# A minibinder for a cyanovirin-N domain

The target is a cyanovirin-N domain-containing protein from Mortierella.

Target sequence: MSGNFSQTSNRITLVDGHILSAHCRKANGEWNESKIDLNDFIGNEDGSFEWNGVNFSQTARDTSLLLGDEAKIVADLQSRDQHLKKSTLNLDERITNVDGRLVFGEF

Starting binder: MTEKEKEELKEIIKEQKGIISSHHAYMRERKAEHAKKALEEGEEEFDPADNKEMRELGEINYQLQKSLRALYKILAAN

Here is the predicted structure of the unmutated complex.
Amino acid sequence: MSGNFSQTSNRITLVDGHILSAHCRKANGEWNESKIDLNDFIGNEDGSFEWNGVNFSQTARDTSLLLGDEAKIVADLQSRDQHLKKSTLNLDERITNVDGRLVFGEF
Amino acid sequence: MTEKEKEELKEIIKEQKGIISSHHAYMRERKAEHAKKALEEGEEEFDPADNKEMRELGEINYQLQKSLRALYKILAAN
Repeated sequence: MSGNFSQTSNRITLVDGHILSAHCRKANGEWNESKIDLNDFIGNEDGSFEWNGVNFSQTARDTSLLLGDEAKIVADLQSRDQHLKKSTLNLDERITNVDGRLVFGEF
Repeated sequence: MTEKEKEELKEIIKEQKGIISSHHAYMRERKAEHAKKALEEGEEEFDPADNKEMRELGEINYQLQKSLRALYKILAAN
């Protein structure tokens, strides 16, 4: 099972612009608070979010969550020529709730 | 790839992540220094897009991130 953590999680927040925090439902029905640092696996490539990168927040402004049917982040990312470009990334593409813990799936 | 070659690639990826972190720290330091000089000279706000050094550092950041993603692609294919 890959991604879709938001379908089994609530109280989804973004701390300090790069730490994803959520209350994730465990297999036994109980809830567990889990955090994952998005800087460990999201980068900024020329003003666009990219999986399998690092430290996106170091070159971002105004990072925020956009919560709907899916959990997304939105930020203004510095391009290679230092202009800010708005970018959106669907966190449900690669972040999974594994028995109450947020887990990143590479690739 | 052999298991030894896979482990070597993983070490290269780890090293690349460290280089990116160091480059971000350097970019942050240089941006702060330019902003401090601009403030001391009475300017409202420093814009990195108008600064040659900051644009050059931005190009390096782009190449470093692009290279990391390429290394991960090679790892995934083998």

All structures and effects described here were computed, and none was measured.

## The contacts with target Q58, Q82 and V54

The first variant was R28->Q + A49->F. In the binder, R28 on helix 1 hydrogen-bonded to target Q58, and loop residue A49 rested against target Q82 and H83. The pair was expected to lower affinity sharply. No reliable complex emerged. A lost hydrogen bond or a crowded loop could have been responsible, but neither mutation was tested alone.

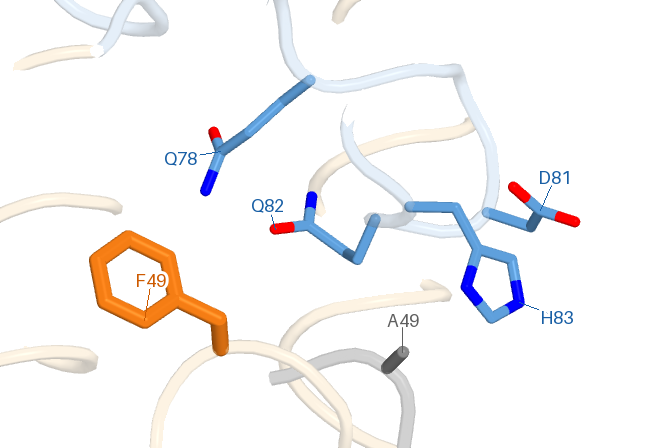
A49->F laid onto the earlier design's pose near target Q78, D81, Q82 and H83, with the old side chain gray, the new one orange and target residues blue. These views use one predicted model apiece and draw its polar contacts as dashes; the description keeps to bonds found in a majority of the models.

L68->Y changed a helix 2 leucine lying against target G53 and V54. In silico it looked like a wash, and the starting binder remained the working design. Tyrosine kept those contacts and reached target N52, suggesting room for a ring but little reward.

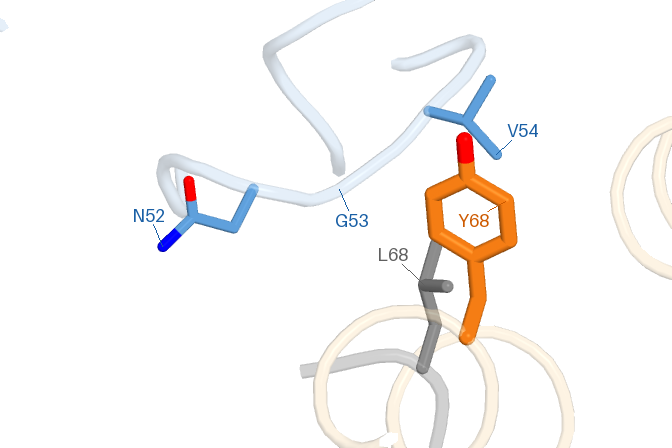
L68->Y beside target N52, G53 and V54.

## Helix 1 along target N55 and Q58

H24->N replaced a histidine that leaned on target N55 and Q58. Predicted binding improved, and this became the working design. The asparagine hydrogen-bonded to Q58 and touched target T59. Binder K17 gained a salt bridge to target D40 and a backbone hydrogen bond with N55, while binder S21 and R28 lost their hydrogen bonds. The compact amide probably let the helix settle differently.

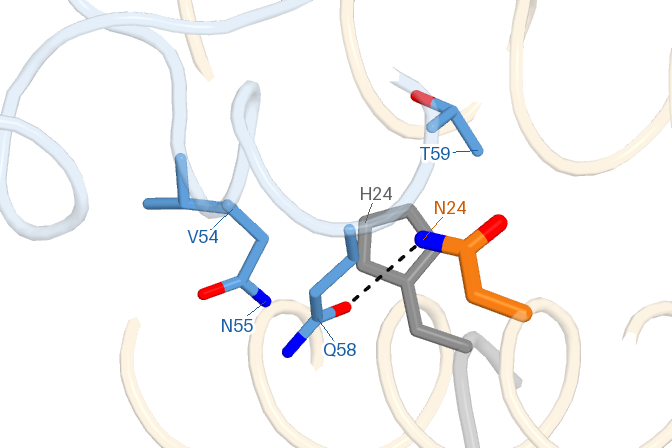
H24->N among target V54, N55, Q58 and T59.

N24->S shortened that new link to target Q58 and T59. The predicted outcome was a large loss of affinity. Serine still touched Q58 but made no hydrogen bond, and binder K17 lost its hold on target D40 and N55. Serine was probably too short to do the amide's job.

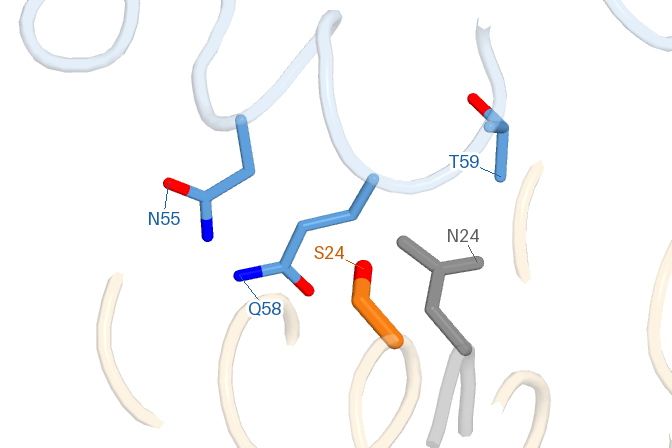
N24->S near target N55, Q58 and T59.

I20->V trimmed a residue that only grazed target V54, N55 and Q58. Computed affinity went steeply downward. Valine sat against V54, but binder K17 again let go of target D40 and N55. Isoleucine's extra carbon may have helped position the helix, despite its light contacts.

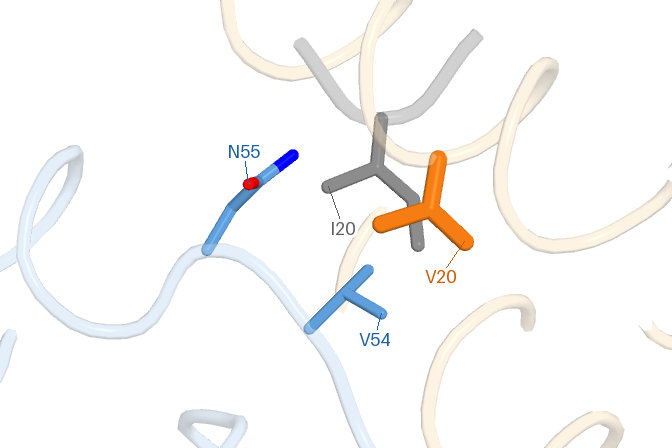
I20->V next to target V54 and N55.

R28->F changed an arginine that by now merely brushed target Q58. It was expected to lower affinity. The ring found no lasting partner, and the links from binder K17 to target D40 and N55 disappeared.

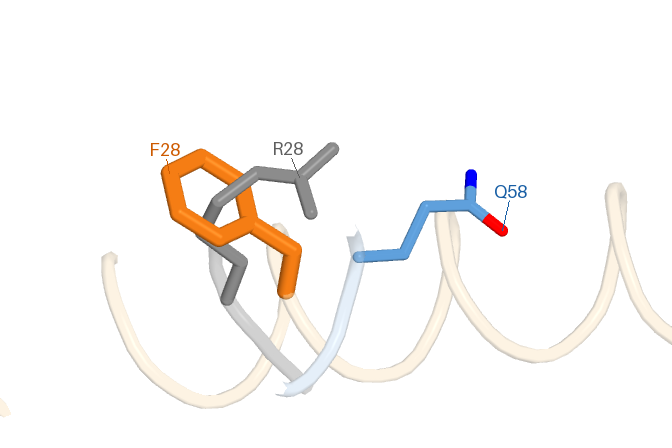
R28->F near target Q58.

R28->Y put a different ring in place of the same arginine near target Q58. In silico this looked like a downgrade too. Tyrosine made no stable contact, and binder K17 lost the same links. Since the hydroxyl rescued nothing, the position may prefer a flexible, charged side chain to a ring.

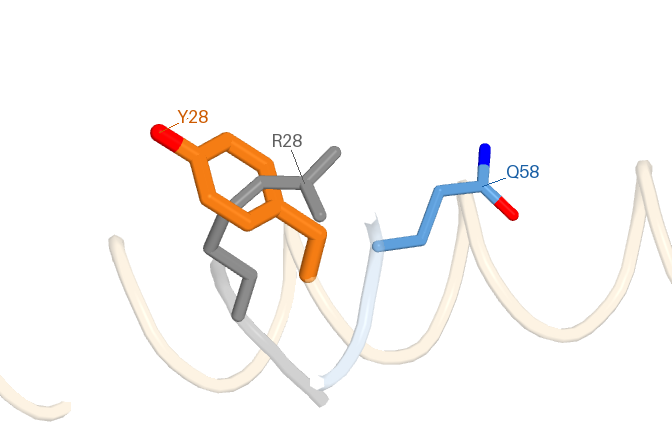
R28->Y near target Q58.

## Around target N44, E45 and Q78

N61->Q lengthened a helix 2 residue that had no consistent target contact. The modelled result was better binding, and the mutation joined the working design. Glutamine hydrogen-bonded to the backbone of target N44, so one extra methylene apparently brought the amide within reach. Binder K17 also added a hydrogen bond to target N55.

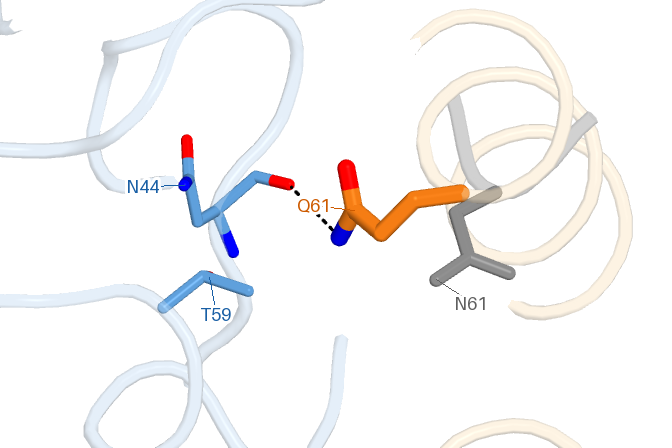
N61->Q with target N44 and T59.

K31->I removed a helix 1 lysine that hydrogen-bonded to target Q78. The prediction was a loss of affinity. Isoleucine hardly reached Q78, and binder K17 lost its polar links to target D40 and N55. The stiff, branched side chain may have disturbed how the helix sat.

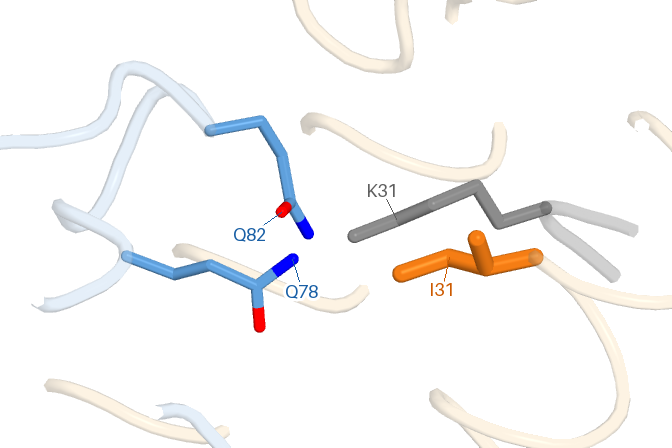
K31->I near target Q78 and Q82.

Y62->M replaced a helix 2 ring that lay against target E45, D46 and R80. Predicted affinity moved downward. Methionine kept D46 and R80 but missed E45, and binder E59 lost its backbone hydrogen bond with R80. A flat ring probably covered these charged side chains better than a thin chain could.

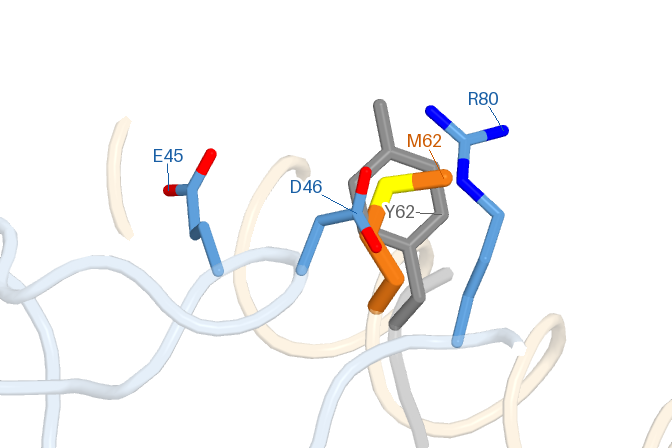
Y62->M against target E45, D46 and R80.

Q65->K altered a helix 2 glutamine that touched target E45 and hydrogen-bonded to the backbone of target V54. It was expected to weaken binding greatly. The variant could not be placed on the target with any certainty. Despite the acid nearby, lysine probably could not match an amide's fit against the backbone.

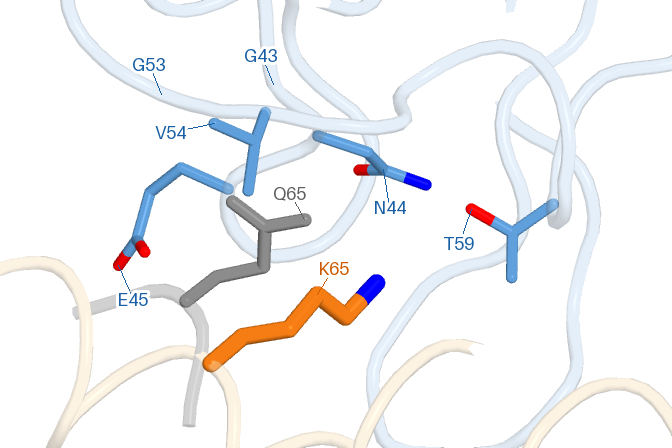
Q65->K amid target G43, N44, E45, G53, V54 and T59.

## The acidic sites at target D40 and E45

K17->R exchanged the lysine that formed a salt bridge with target D40, touched V54 and hydrogen-bonded to N55. Computationally this made no real difference, so lysine stayed. Arginine lost the backbone hydrogen bond but kept the salt bridge and another bond to N55, suggesting that either long, positive side chain could serve.

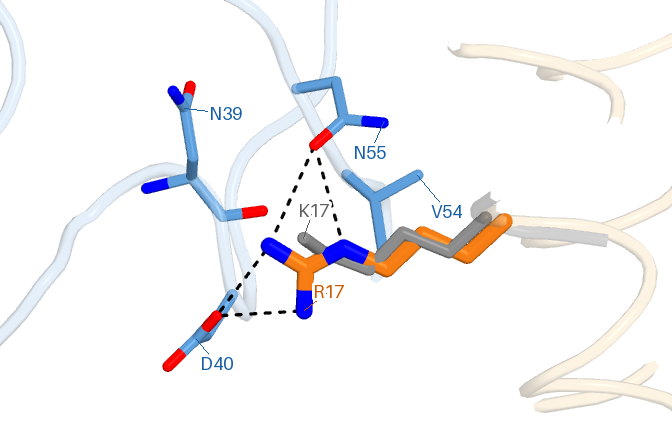
K17->R with target N39, D40, V54 and N55.

K66->E reversed the charge of a helix 2 residue in faint contact with target E45. Predicted binding deteriorated badly. The glutamate sat close to E45, and binder K17 and R69 lost contacts. Repulsion between the acids was the likely cause, showing how charge can matter even where contact is light.

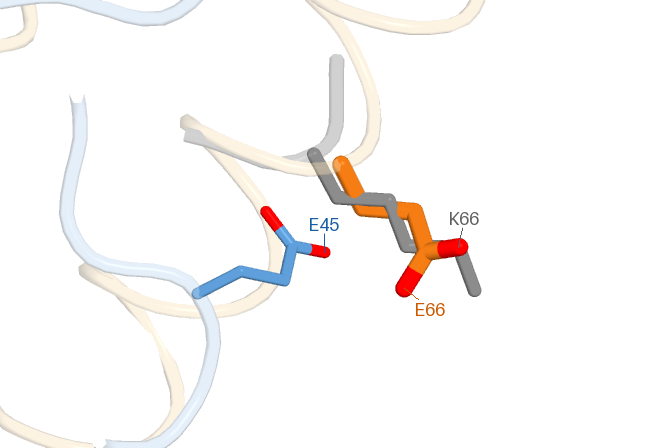
K66->E beside target E45.

K17->M + R69->Y removed two positive charges. Binder K17 engaged target D40, V54 and N55, while R69 formed a salt bridge with target E45 and touched E50 and N52. The predicted outcome was a severe loss of affinity, with no dependable binding pose. Neither replacement could form a salt bridge, a plausible explanation, though their separate effects remained unknown.

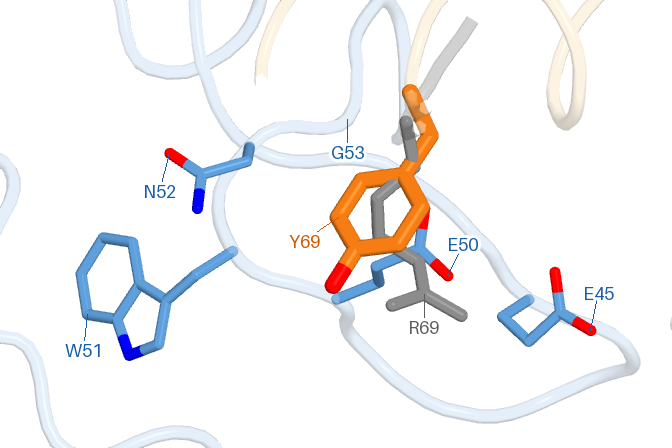
R69->Y near target E45, E50, W51, N52 and G53.

## Helix 2 from target Q82 to V54

In L57->R + Q65->D, the binder's leucine had skimmed target Q82, and its glutamine had touched target E45 and bonded to the V54 backbone. Computed affinity fell a long way. Arginine found no steady partner, and aspartate lost the backbone bond, only brushing target N44. A short acid near E45 would fit poorly, consistent with a need for glutamine here, but L57->R may have contributed.

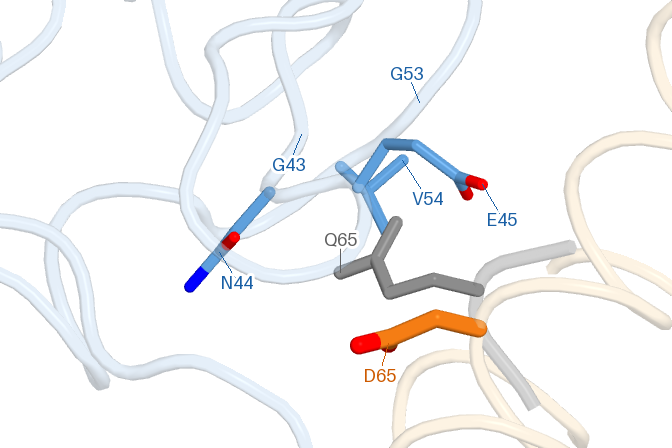
Q65->D among target G43, N44, E45, G53 and V54.

K31->M + L68->Q changed the lysine bonded to target Q78 and the leucine against target G53 and V54. The pair was expected to raise affinity, and both mutations entered the working design. Methionine lightly touched target Q82, and glutamine kept leucine's contacts. Binder Q65 and K66 settled against target N44 and E45 respectively, while R69 lost some packing. These shifts did not clearly explain the gain, and neither mutation could be credited alone. The bond to Q78 was apparently dispensable.

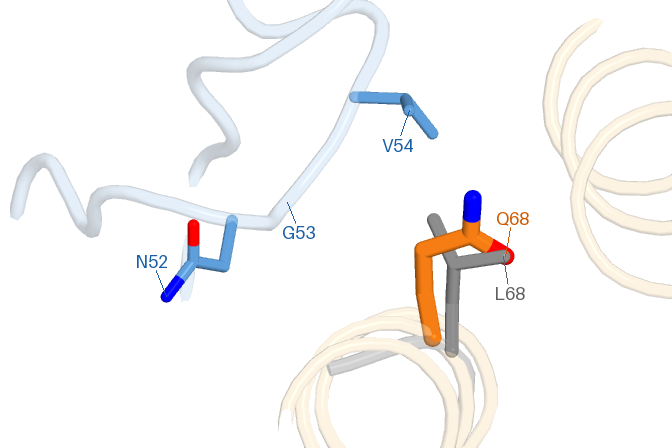
L68->Q beside target N52, G53 and V54.

D50->E + Y62->F combined a loop residue lacking any regular target contact with the ring against target E45, D46 and R80. In silico the variant came out about level and was not kept. Glutamate remained unengaged, and phenylalanine preserved tyrosine's contacts, suggesting that the ring mattered more than its hydroxyl.

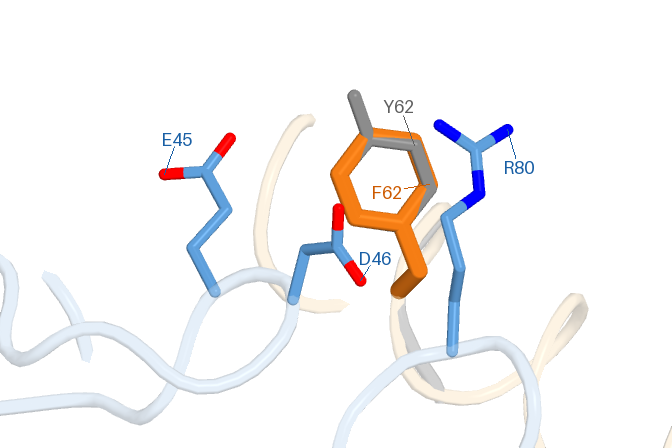
Y62->F against target E45, D46 and R80.

## The whole interface

The best design carried H24->N + K31->M + N61->Q + L68->Q. It was predicted to bind far better than the starting binder, with a confidently modelled interface.

Final binder: MTEKEKEELKEIIKEQKGIISSHNAYMRERMAEHAKKALEEGEEEFDPADNKEMRELGEIQYQLQKSQRALYKILAAN

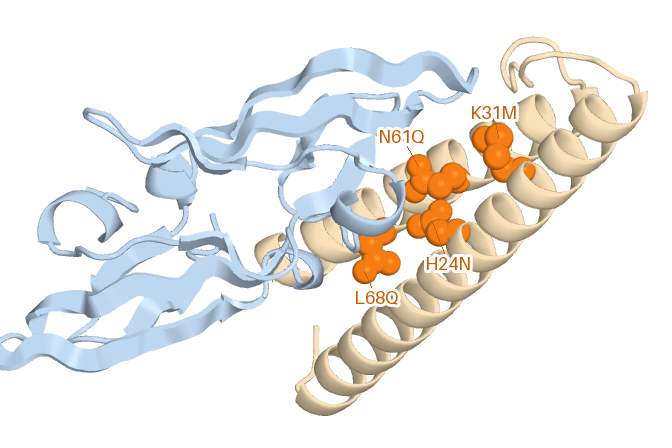
The final complex, with the target pale blue, the binder pale orange and side chains that differ from the start as orange spheres.

On helix 1, the predictions favored lysine or arginine at binder position 17, facing target D40 and N55, isoleucine at 20 beside target V54, and asparagine at 24 to bond with target Q58. On helix 2, they favored glutamines at 61 and 65 to reach the backbone of target N44 and V54, an aromatic ring at 62 over target E45, D46 and R80, and positive residues at 66 and 69 near E45. The evidence for 69 came only from its contacts and a double mutation.

Binder position 68 tolerated leucine or tyrosine, and glutamine there was favored together with methionine at 31. Binder P48, A49 and M54 around target Q82, E59 at target R80, Y72 at target N52 and A76 at target F107 supplied further contacts, but were never varied alone.

The predictions argued against shorter side chains at binder positions 20 and 24, rings at 28, isoleucine at 31, methionine at 62, a charge at 65, and an acid facing target E45.